# Designing a minibinder for a Bacteroidales ECF sigma factor

The target was an RNA polymerase sigma-70 factor of the ECF subfamily, from Bacteroidales.

Target sequence: MIEHEEFIITQLKEGNESAYRYLYDKYYVRLCRVAKLYTGDNYVSENLVGDLVFYLWENRESISIHSSLSSYLFTSIRNRCLNYLQQSSVVHEARLPSTATEMLENMSVEPESSPLGVIIEKELEQKINDSIEHLPVECRNVFKLSRFENLSYDEIAERLDISSNTVRYHIKNALSTLRTNLREYMTLFF

Starting minibinder: MKRISELSEEEAVRKARLALLFLAVTGVDSEDMKRFIRRQRRAVNEDPATARIVLLRVYRKAAAQ

A model of the two together, with the target as the first chain:
């Protein structure tokens, strides 16, 4: 475990996309939760964590991590949150965003130009499509009718000549399977 | 990381569609969620200029579920 993360640190410094995926999979949601404890705001917290990840990427060749990867990340996010709070206190009188447009200015996403953004988006789309097509045919048909054709469970039951309980069973199984198959990408959205 | 407001329209459309697809396959099983996804897909398809707003709405919806 510790030896594995020392390897991950080396790979982060080399710009290895798998290492940044590891960082997202293991730490992103946890870092956002910690940041939210300080800031009380999901969007600010996601922005601060995104800034940290982008800082790591930009400075990957010169960054020195003397402690564990975990300790570095949580110490770094705490410091960034504290700096934000100090700045926010100073500009407390400044108008806070109150419209969707102002919120757009504050929310960030992974750009297509970053290696992480391009590869993850293409892989995610393919993984989603493959996971759907690997569902058992009856489960897949019910799921597609519900989520892509916008039929109610009663409408699906009628069209396929099955019970509403059977429809619910198929949807439950599909969601369970898809959430499992796609769990490594959950940190991109949560 | 890039601010949503800084995305090109084309990039915002691709990101919004992918985020909606991800929410469709992993989101809560509710009529509210299904209606939300349907409305946002239609908005992006009918007017790509809405893609940045739709992307914001999707992230907020995902955080709330």
């Amino acid at each position: 475990m510790i030896e594995h993360e020392e390897f991950i640190i080396t790979q982060l410094k080399e710009g290895n996309e798998s290492a940044y995926r590891y960082l997202y999979d293991k730490y992103y949601v946890r870092l956002c939760r910690v940041a939210k404890l300080y800031t009380g705001d999901n969007y600010v917290s996601e922005n601060l964590v995104g800034d940290l990840v982008f800082y790591l990427w930009e400075n990957r060749e010169s960054i020195s991590i003397h402690s564990s990867l975990s300790s570095y990340l949580f110490t770094s996010i705490r410091n960034r949150c504290l700096n934000y709070l100090q700045q926010s206190s100073v500009v407390h009188e400044a108008r806070l965003p109150s419209t969707a447009t102002e919120m757009l200015e504050n929310m960030s996403v992974e750009p297509e130009s970053s290696p992480l953004g391009v590869i993850i988006e293409k892989e995610l789309e393919q993984k989603i499509n493959d996971s759907i097509e690997h569902l058992p045919v009856e489960c897949r048909n019910v799921f597609k009718l519900s989520r892509f054709e916008n039929l109610s469970y009663d409408e699906i039951a009628e069209r396929l000549d099955i019970s509403s309980n059977t429809v619910r069973y198929h949807i439950k199984n599909a969601l369970s399977t898809l959430r499992t198959n796609l769990r490594e990408y959950m940190t991109l959205f949560f | 990381m890039k601010r949503i407001s800084e995305l090109s329209e084309e990039e915002a459309v691709r990101k919004a569609r992918l985020a909606l697809l991800f929410l469709a396959v992993t989101g809560v099983d509710s009529e509210d969620m299904k209606r939300f996804i349907r409305r946002q897909r239609r908005a992006v398809n009918e007017d790509p200029a809405t893609a940045r707003i739709v992307l914001l709405r999707v992230y907020r919806k995902a955080a709330a579920q």

Every structure and binding outcome here is a prediction from a modeled interface, not a measurement.

## 1. Position 18

In the computational screen, p.Leu18Tyr was predicted to weaken binding greatly. Leu18, in the binder's first helix, had rested against target Glu121, Leu124 and Glu125. With tyrosine, no reliable pose emerged, perhaps because the rigid ring did not fit. The starting sequence remained the working design.

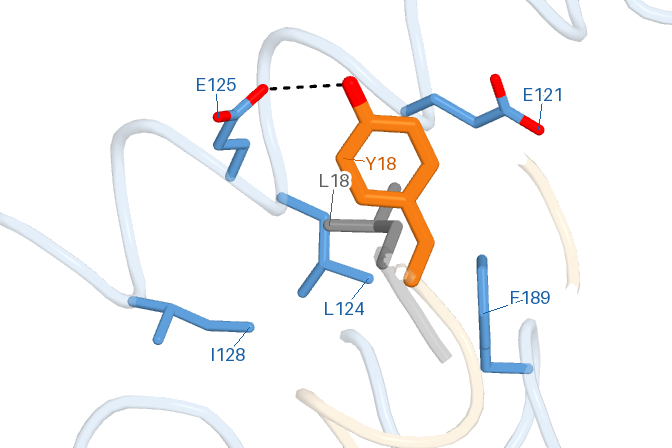
Binder p.Leu18Tyr near target Glu121, Leu124 and Glu125, with the old side chain gray, the new one orange and target residues blue. In every panel, a dashed line is a polar contact in that particular model; the discussion ignores those that don't recur across predictions.

## 2. Positions 47 and 56

The mutations p.Asp47Asn/p.Leu56Arg rendered the binder more potent in the prediction, and both were kept. Loop residue Asp47 had lacked a steady partner, whereas asparagine met target Glu17, Tyr20 and Trp57. In the third helix, position 56 exchanged packing on target Met107 for a salt bridge with target Glu46. Removing negative charge near one glutamate and adding positive charge near another could each have helped.

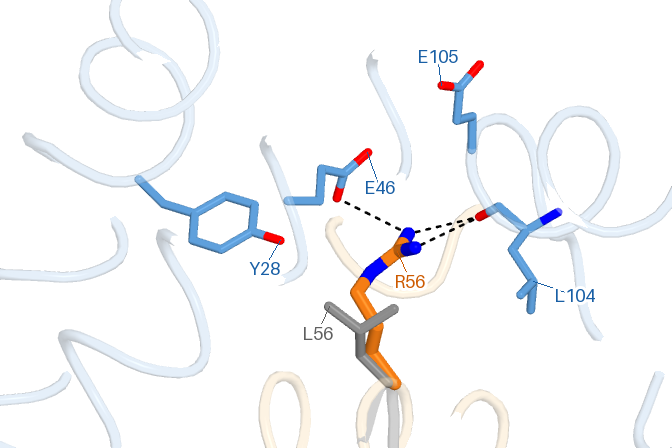
Binder p.Leu56Arg near target Glu46, with the old binder overlaid on the new pose.

## 3. Positions 14 and 22

The candidate carrying p.Arg14Lys/p.Phe22Val underperformed the working design in predicted binding and was dropped. In the first helix, lysine lost Arg14's salt bridge to target Glu112. Valine kept part of Phe22's hydrophobic contact and touched target Phe190, but missed Ile128, Leu182 and Tyr185. It was probably too small, although the two effects were not separated.

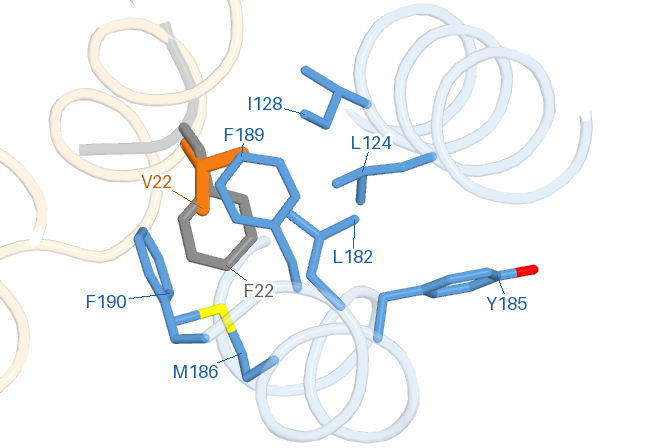
Binder p.Phe22Val among target Leu124, Ile128, Tyr185, Met186 and Phe189.

## 4. Position 15

With p.Lys15Arg, modeled binding held about steady, and lysine stayed. Arginine preserved this first-helix salt bridge to target Glu121 and reached Phe189, but gave up packing on Val109 and a hydrogen bond to the Glu110 backbone. The exchange seemed roughly even.

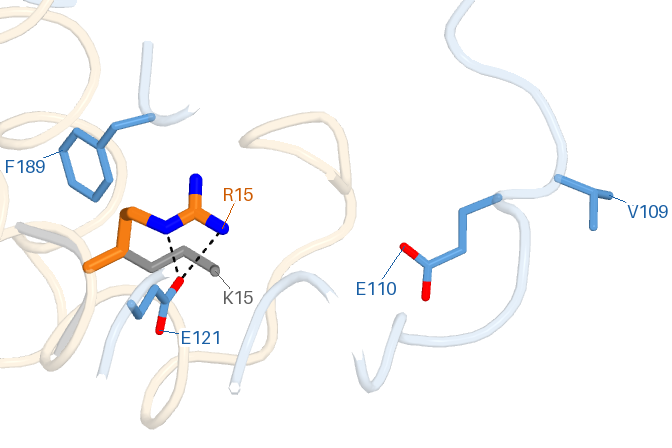
Binder p.Lys15Arg with target Val109, Glu110, Glu121 and Phe189.

## 5. Positions 3 and 29

Judged against the working design, p.Arg3Asn/p.Asp29Leu conferred greatly diminished predicted binding, with no dependable pose, and was discarded. Both sites lay in loops. Arg3 had only grazed the target, while Asp29 had formed a salt bridge with target Arg147 and a hydrogen bond with Tyr153. Leucine can make neither, so it was the likelier, though unproven, cause.

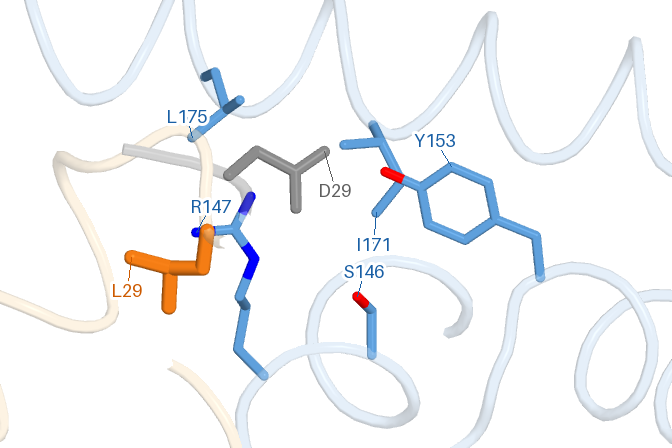
Binder p.Asp29Leu near target Arg147, Tyr153 and Leu175.

## 6. Position 34

In the screen, p.Lys34Ala was predicted to weaken binding and was not kept. No trustworthy pose was found. Lys34, in the second helix, had merely brushed target Ser146, Arg147, Asn150 and Leu151, so its contacts did not explain the loss.

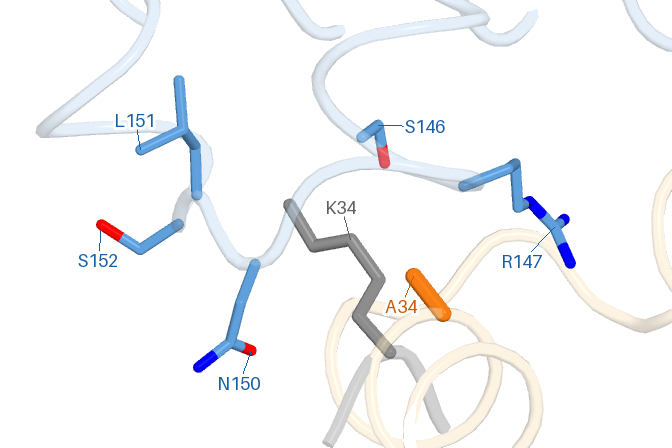
Binder p.Lys34Ala near target Ser146, Arg147, Asn150 and Leu151.

## 7. Positions 19 and 28

The pair p.Ala19Leu/p.Val28Lys made the binder more potent in the model and entered the working design. First-helix position 19 still touched target Phe189, where leucine plausibly covered more of the ring. Loop position 28 remained at the fringe of target Arg147 and Arg179, while binder Thr26 gained packing on Arg179. Neither mutation was tested alone.

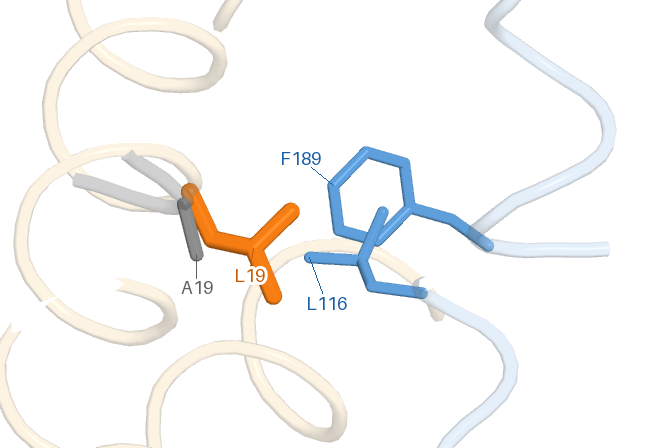
Binder p.Ala19Leu with target Leu116 and Phe189.

## 8. Positions 5 and 57

The candidate with p.Ser5Tyr/p.Arg57Ala fell far below the working design in predicted binding and was set aside. Loop residue Ser5 had scarcely touched target Tyr24, and tyrosine found no stable partner. In the third helix, alanine removed Arg57's salt bridge with target Asp51 and its packing on Phe54, probably the greater cost. The pose also shifted, and binder Glu9 lost its salt bridge to target Arg21.

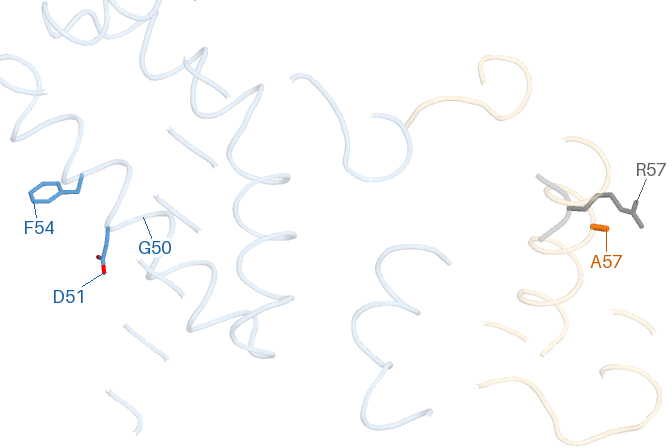
Binder p.Arg57Ala near target Gly50, Asp51 and Phe54.

## 9. Positions 19 and 52

When p.Leu19Val/p.Arg52Lys was tried, modeled binding dropped sharply, and neither mutation was retained. Valine still touched target Phe189, but third-helix Lys52 only skimmed target Tyr24, against which arginine had packed. Arginine's flat guanidinium group may suit that ring better, while valine is smaller and less helix-friendly than leucine. Either could have mattered.

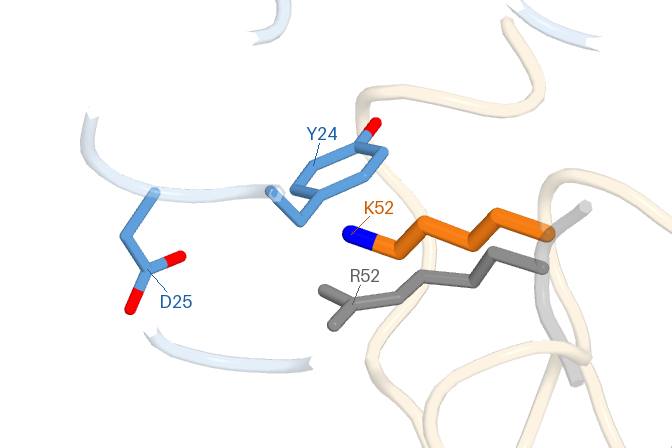
Binder p.Arg52Lys near target Tyr24 and Asp25.

## 10. Positions 34 and 63

Against the working design, p.Lys34Met/p.Ala63Met conferred essentially no predicted change and was not adopted. Met34 packed on target Arg147, replacing an encounter between like charges. Third-helix Met63 lost alanine's faint contact with target Phe189 and Phe190. Given the earlier alanine result, length may have mattered more than charge at position 34.

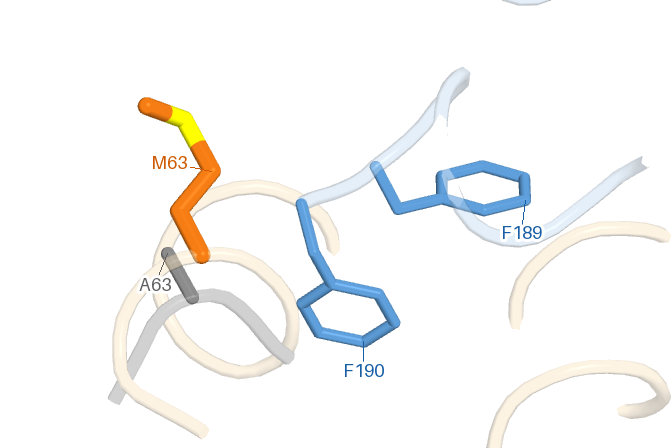
Binder p.Ala63Met near target Phe189 and Phe190.

## 11. Position 22

In the screen, p.Phe22Met was predicted to weaken binding severely, so phenylalanine stayed. Methionine kept target Leu124, Tyr185, Met186 and Phe189 and added Phe190, but lost Ile128. Binder Val25 also lost target Ile132. This lone mutation suggested that hydrophobicity was insufficient and that the site favored a broad, rigid ring.

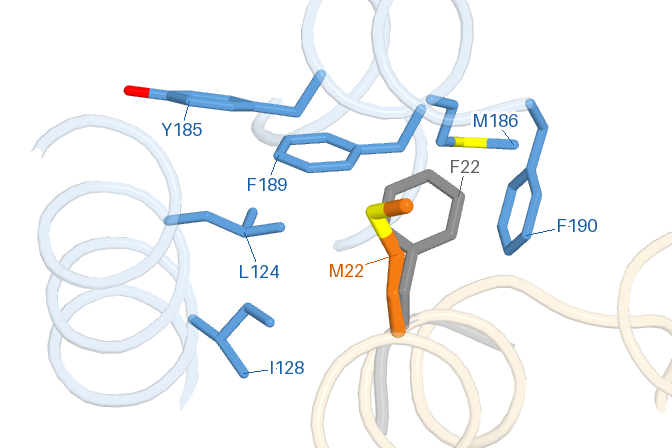
Binder p.Phe22Met near target Leu124, Ile128 and Phe189, with the old binder overlaid on the new pose.

## 12. Positions 18 and 21

The mutations p.Leu18Glu/p.Leu21Arg rendered the binder more potent by prediction and were carried forward. In the first helix, Arg21 traded leucine's packing on target Ile128 and Phe148 for a salt bridge to Glu125, a possible source of the gain. However, Glu18 replaced leucine's packing with a like charge near that same glutamate, and binder Asp29 lost its bridge to target Arg147 as the pose moved. The contacts explained the result only partly.

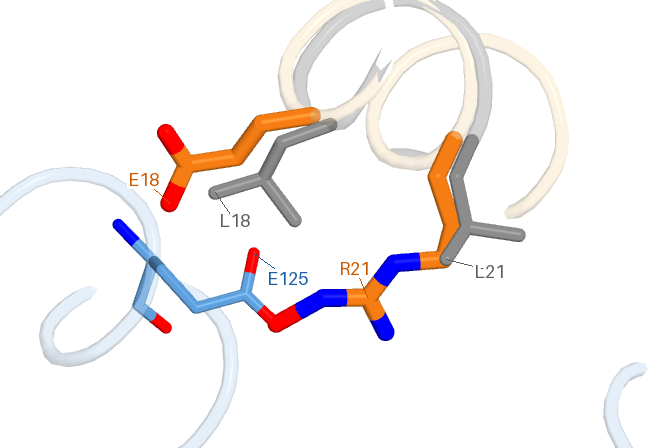
Binder p.Leu18Glu/p.Leu21Arg near target Glu125, with the old binder overlaid on the new pose.

## 13. Position 4

The candidate bearing p.Ile4Phe roughly matched the working design in predicted binding and was not kept. This loop position went from grazing target Gly117 to packing on it and forming a backbone hydrogen bond. Such contacts near the binder's terminus apparently added little.

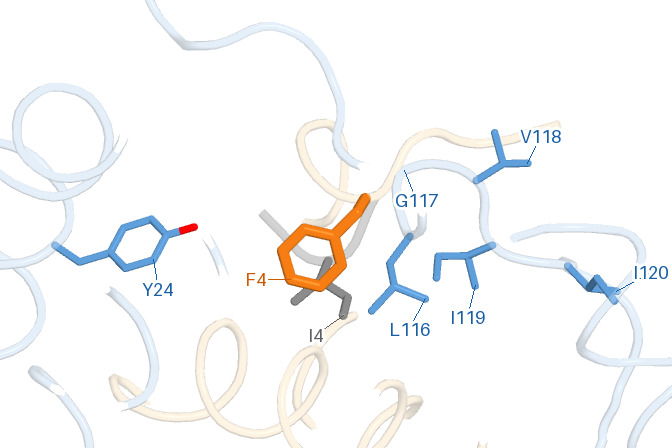
Binder p.Ile4Phe near target Leu116, Gly117 and Val118.

## 14. Position 50

With p.Thr50Leu, modeled binding rose, and leucine joined the working design. Third-helix Thr50 had touched target Trp57; leucine reached Tyr20 as well. A larger, nonpolar side chain probably suited these aromatic residues. The pose also changed, with binder Glu18 gaining target Leu124 and Phe189 and Phe22 losing target Ile128, so the benefit may not have been purely local.

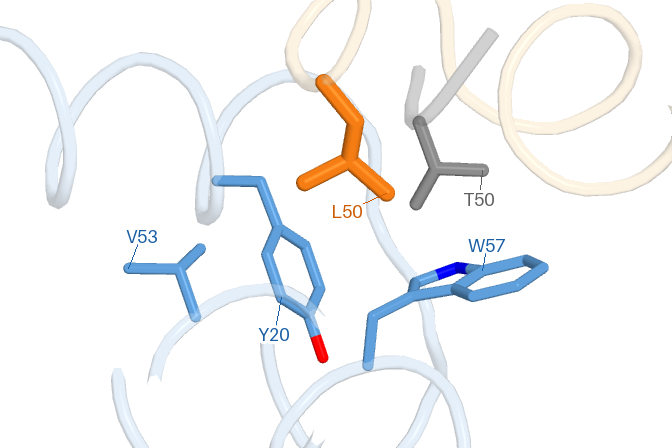
Binder p.Thr50Leu with target Tyr20, Val53 and Trp57.

## 15. Positions 4 and 14

Compared with the working design, p.Ile4Met/p.Arg14Ile conferred little change in predicted binding and was left out. Met4 lost isoleucine's contact with target Met107. Ile14 packed on target Glu121, replacing arginine's salt bridge there and its packing on Glu112. That bridge therefore seemed dispensable in this pose.

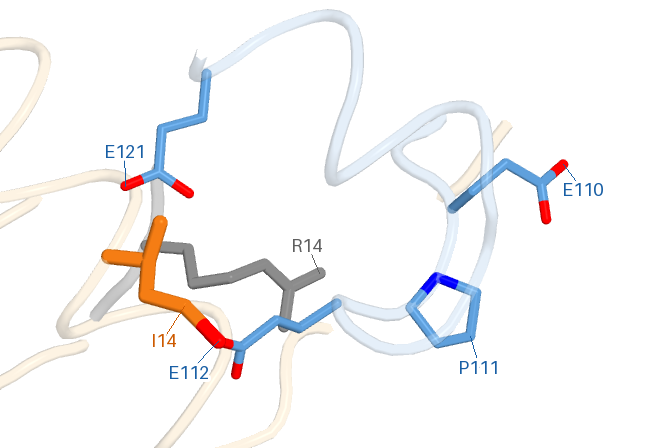
Binder p.Arg14Ile near target Glu112 and Glu121.

## 16. Positions 25 and 56

In the screen, p.Val25Ile/p.Arg56Met was predicted to leave binding about unchanged and was not adopted. The pose shifted, and first-helix position 25 left target Ile128 and Leu178 for Phe143, Phe148 and a backbone hydrogen bond to Arg147. Met56 lost the salt bridge but packed on target Glu46 and Leu116. Gains and losses may have canceled.

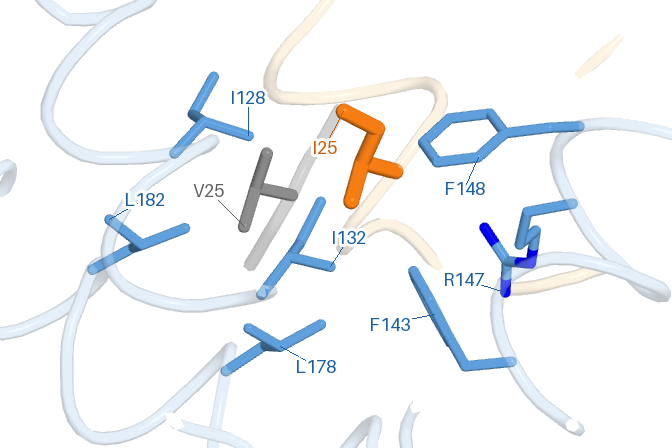
Binder p.Val25Ile among target Ile128, Phe143, Arg147, Phe148 and Leu178.

## 17. Positions 43 and 53

The pair p.Ala43Phe/p.Ile53His rendered the binder far less potent in the model, gave no credible pose and was dropped. Second-helix Ala43 had sat against target Phe54 and Trp57, perhaps leaving no room for a ring. Third-helix Ile53 had contacted target Tyr24, Gly50 and Val53, a largely nonpolar surface that histidine might fit poorly. Either mutation could have been responsible.

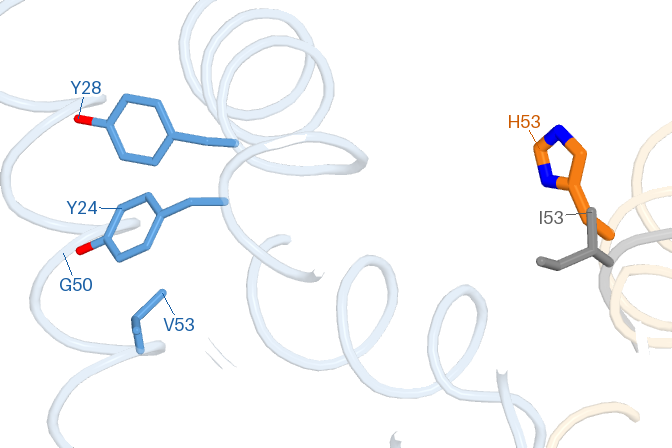
Binder p.Ile53His near target Tyr24, Gly50 and Val53.

## The resulting design

Candidate 14 was the best overall, carrying p.Leu18Glu/p.Ala19Leu/p.Leu21Arg/p.Val28Lys/p.Asp47Asn/p.Thr50Leu/p.Leu56Arg. Its predicted binding far exceeded that of the start, and its interface was modeled with confidence.

Final sequence: MKRISELSEEEAVRKARELLRFLAVTGKDSEDMKRFIRRQRRAVNENPALARIVLRRVYRKAAAQ

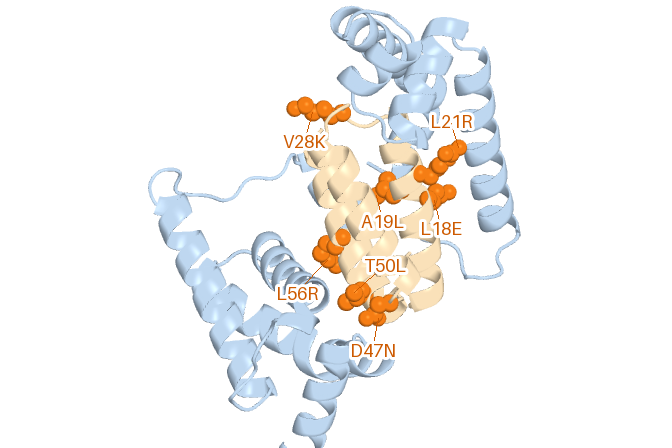
The final complex, with the target pale blue, the binder pale orange and side chains that differ from the start as orange spheres.

## What the predictions favor

The predictions favored nonpolar contact with the target's aromatic patches. Binder Phe22 met target Met186 and Phe189, supported by Leu19. Binder Leu50 met target Tyr20 and Trp57, with neutral Asn47, small Ala43 and aliphatic Ile53 nearby. Positions 22 and 50 had the clearest evidence, having been changed alone.

Around these patches, the favored design paired binder Asp29 with target Arg147 and Tyr153, and binder Arg52, Arg56 and Arg57 with target Tyr24, Glu46 and Asp51, respectively. Binder Glu18 and Arg21 were favored together, with Arg21 ending up against target Ile128 and hydrogen-bonded to Asn129. These preferences came from paired mutations and were less certain.

The predictions argued against tyrosine at binder position 18, methionine at 22 and alanine at 34. More tentatively, they disfavored valine at 19 or 22, lysine at 52, rings at 43 or 53, and removing the charged side chains at 29 or 57. Positions 4, 15 and 63 tolerated the substitutions tried but offered no predicted gain.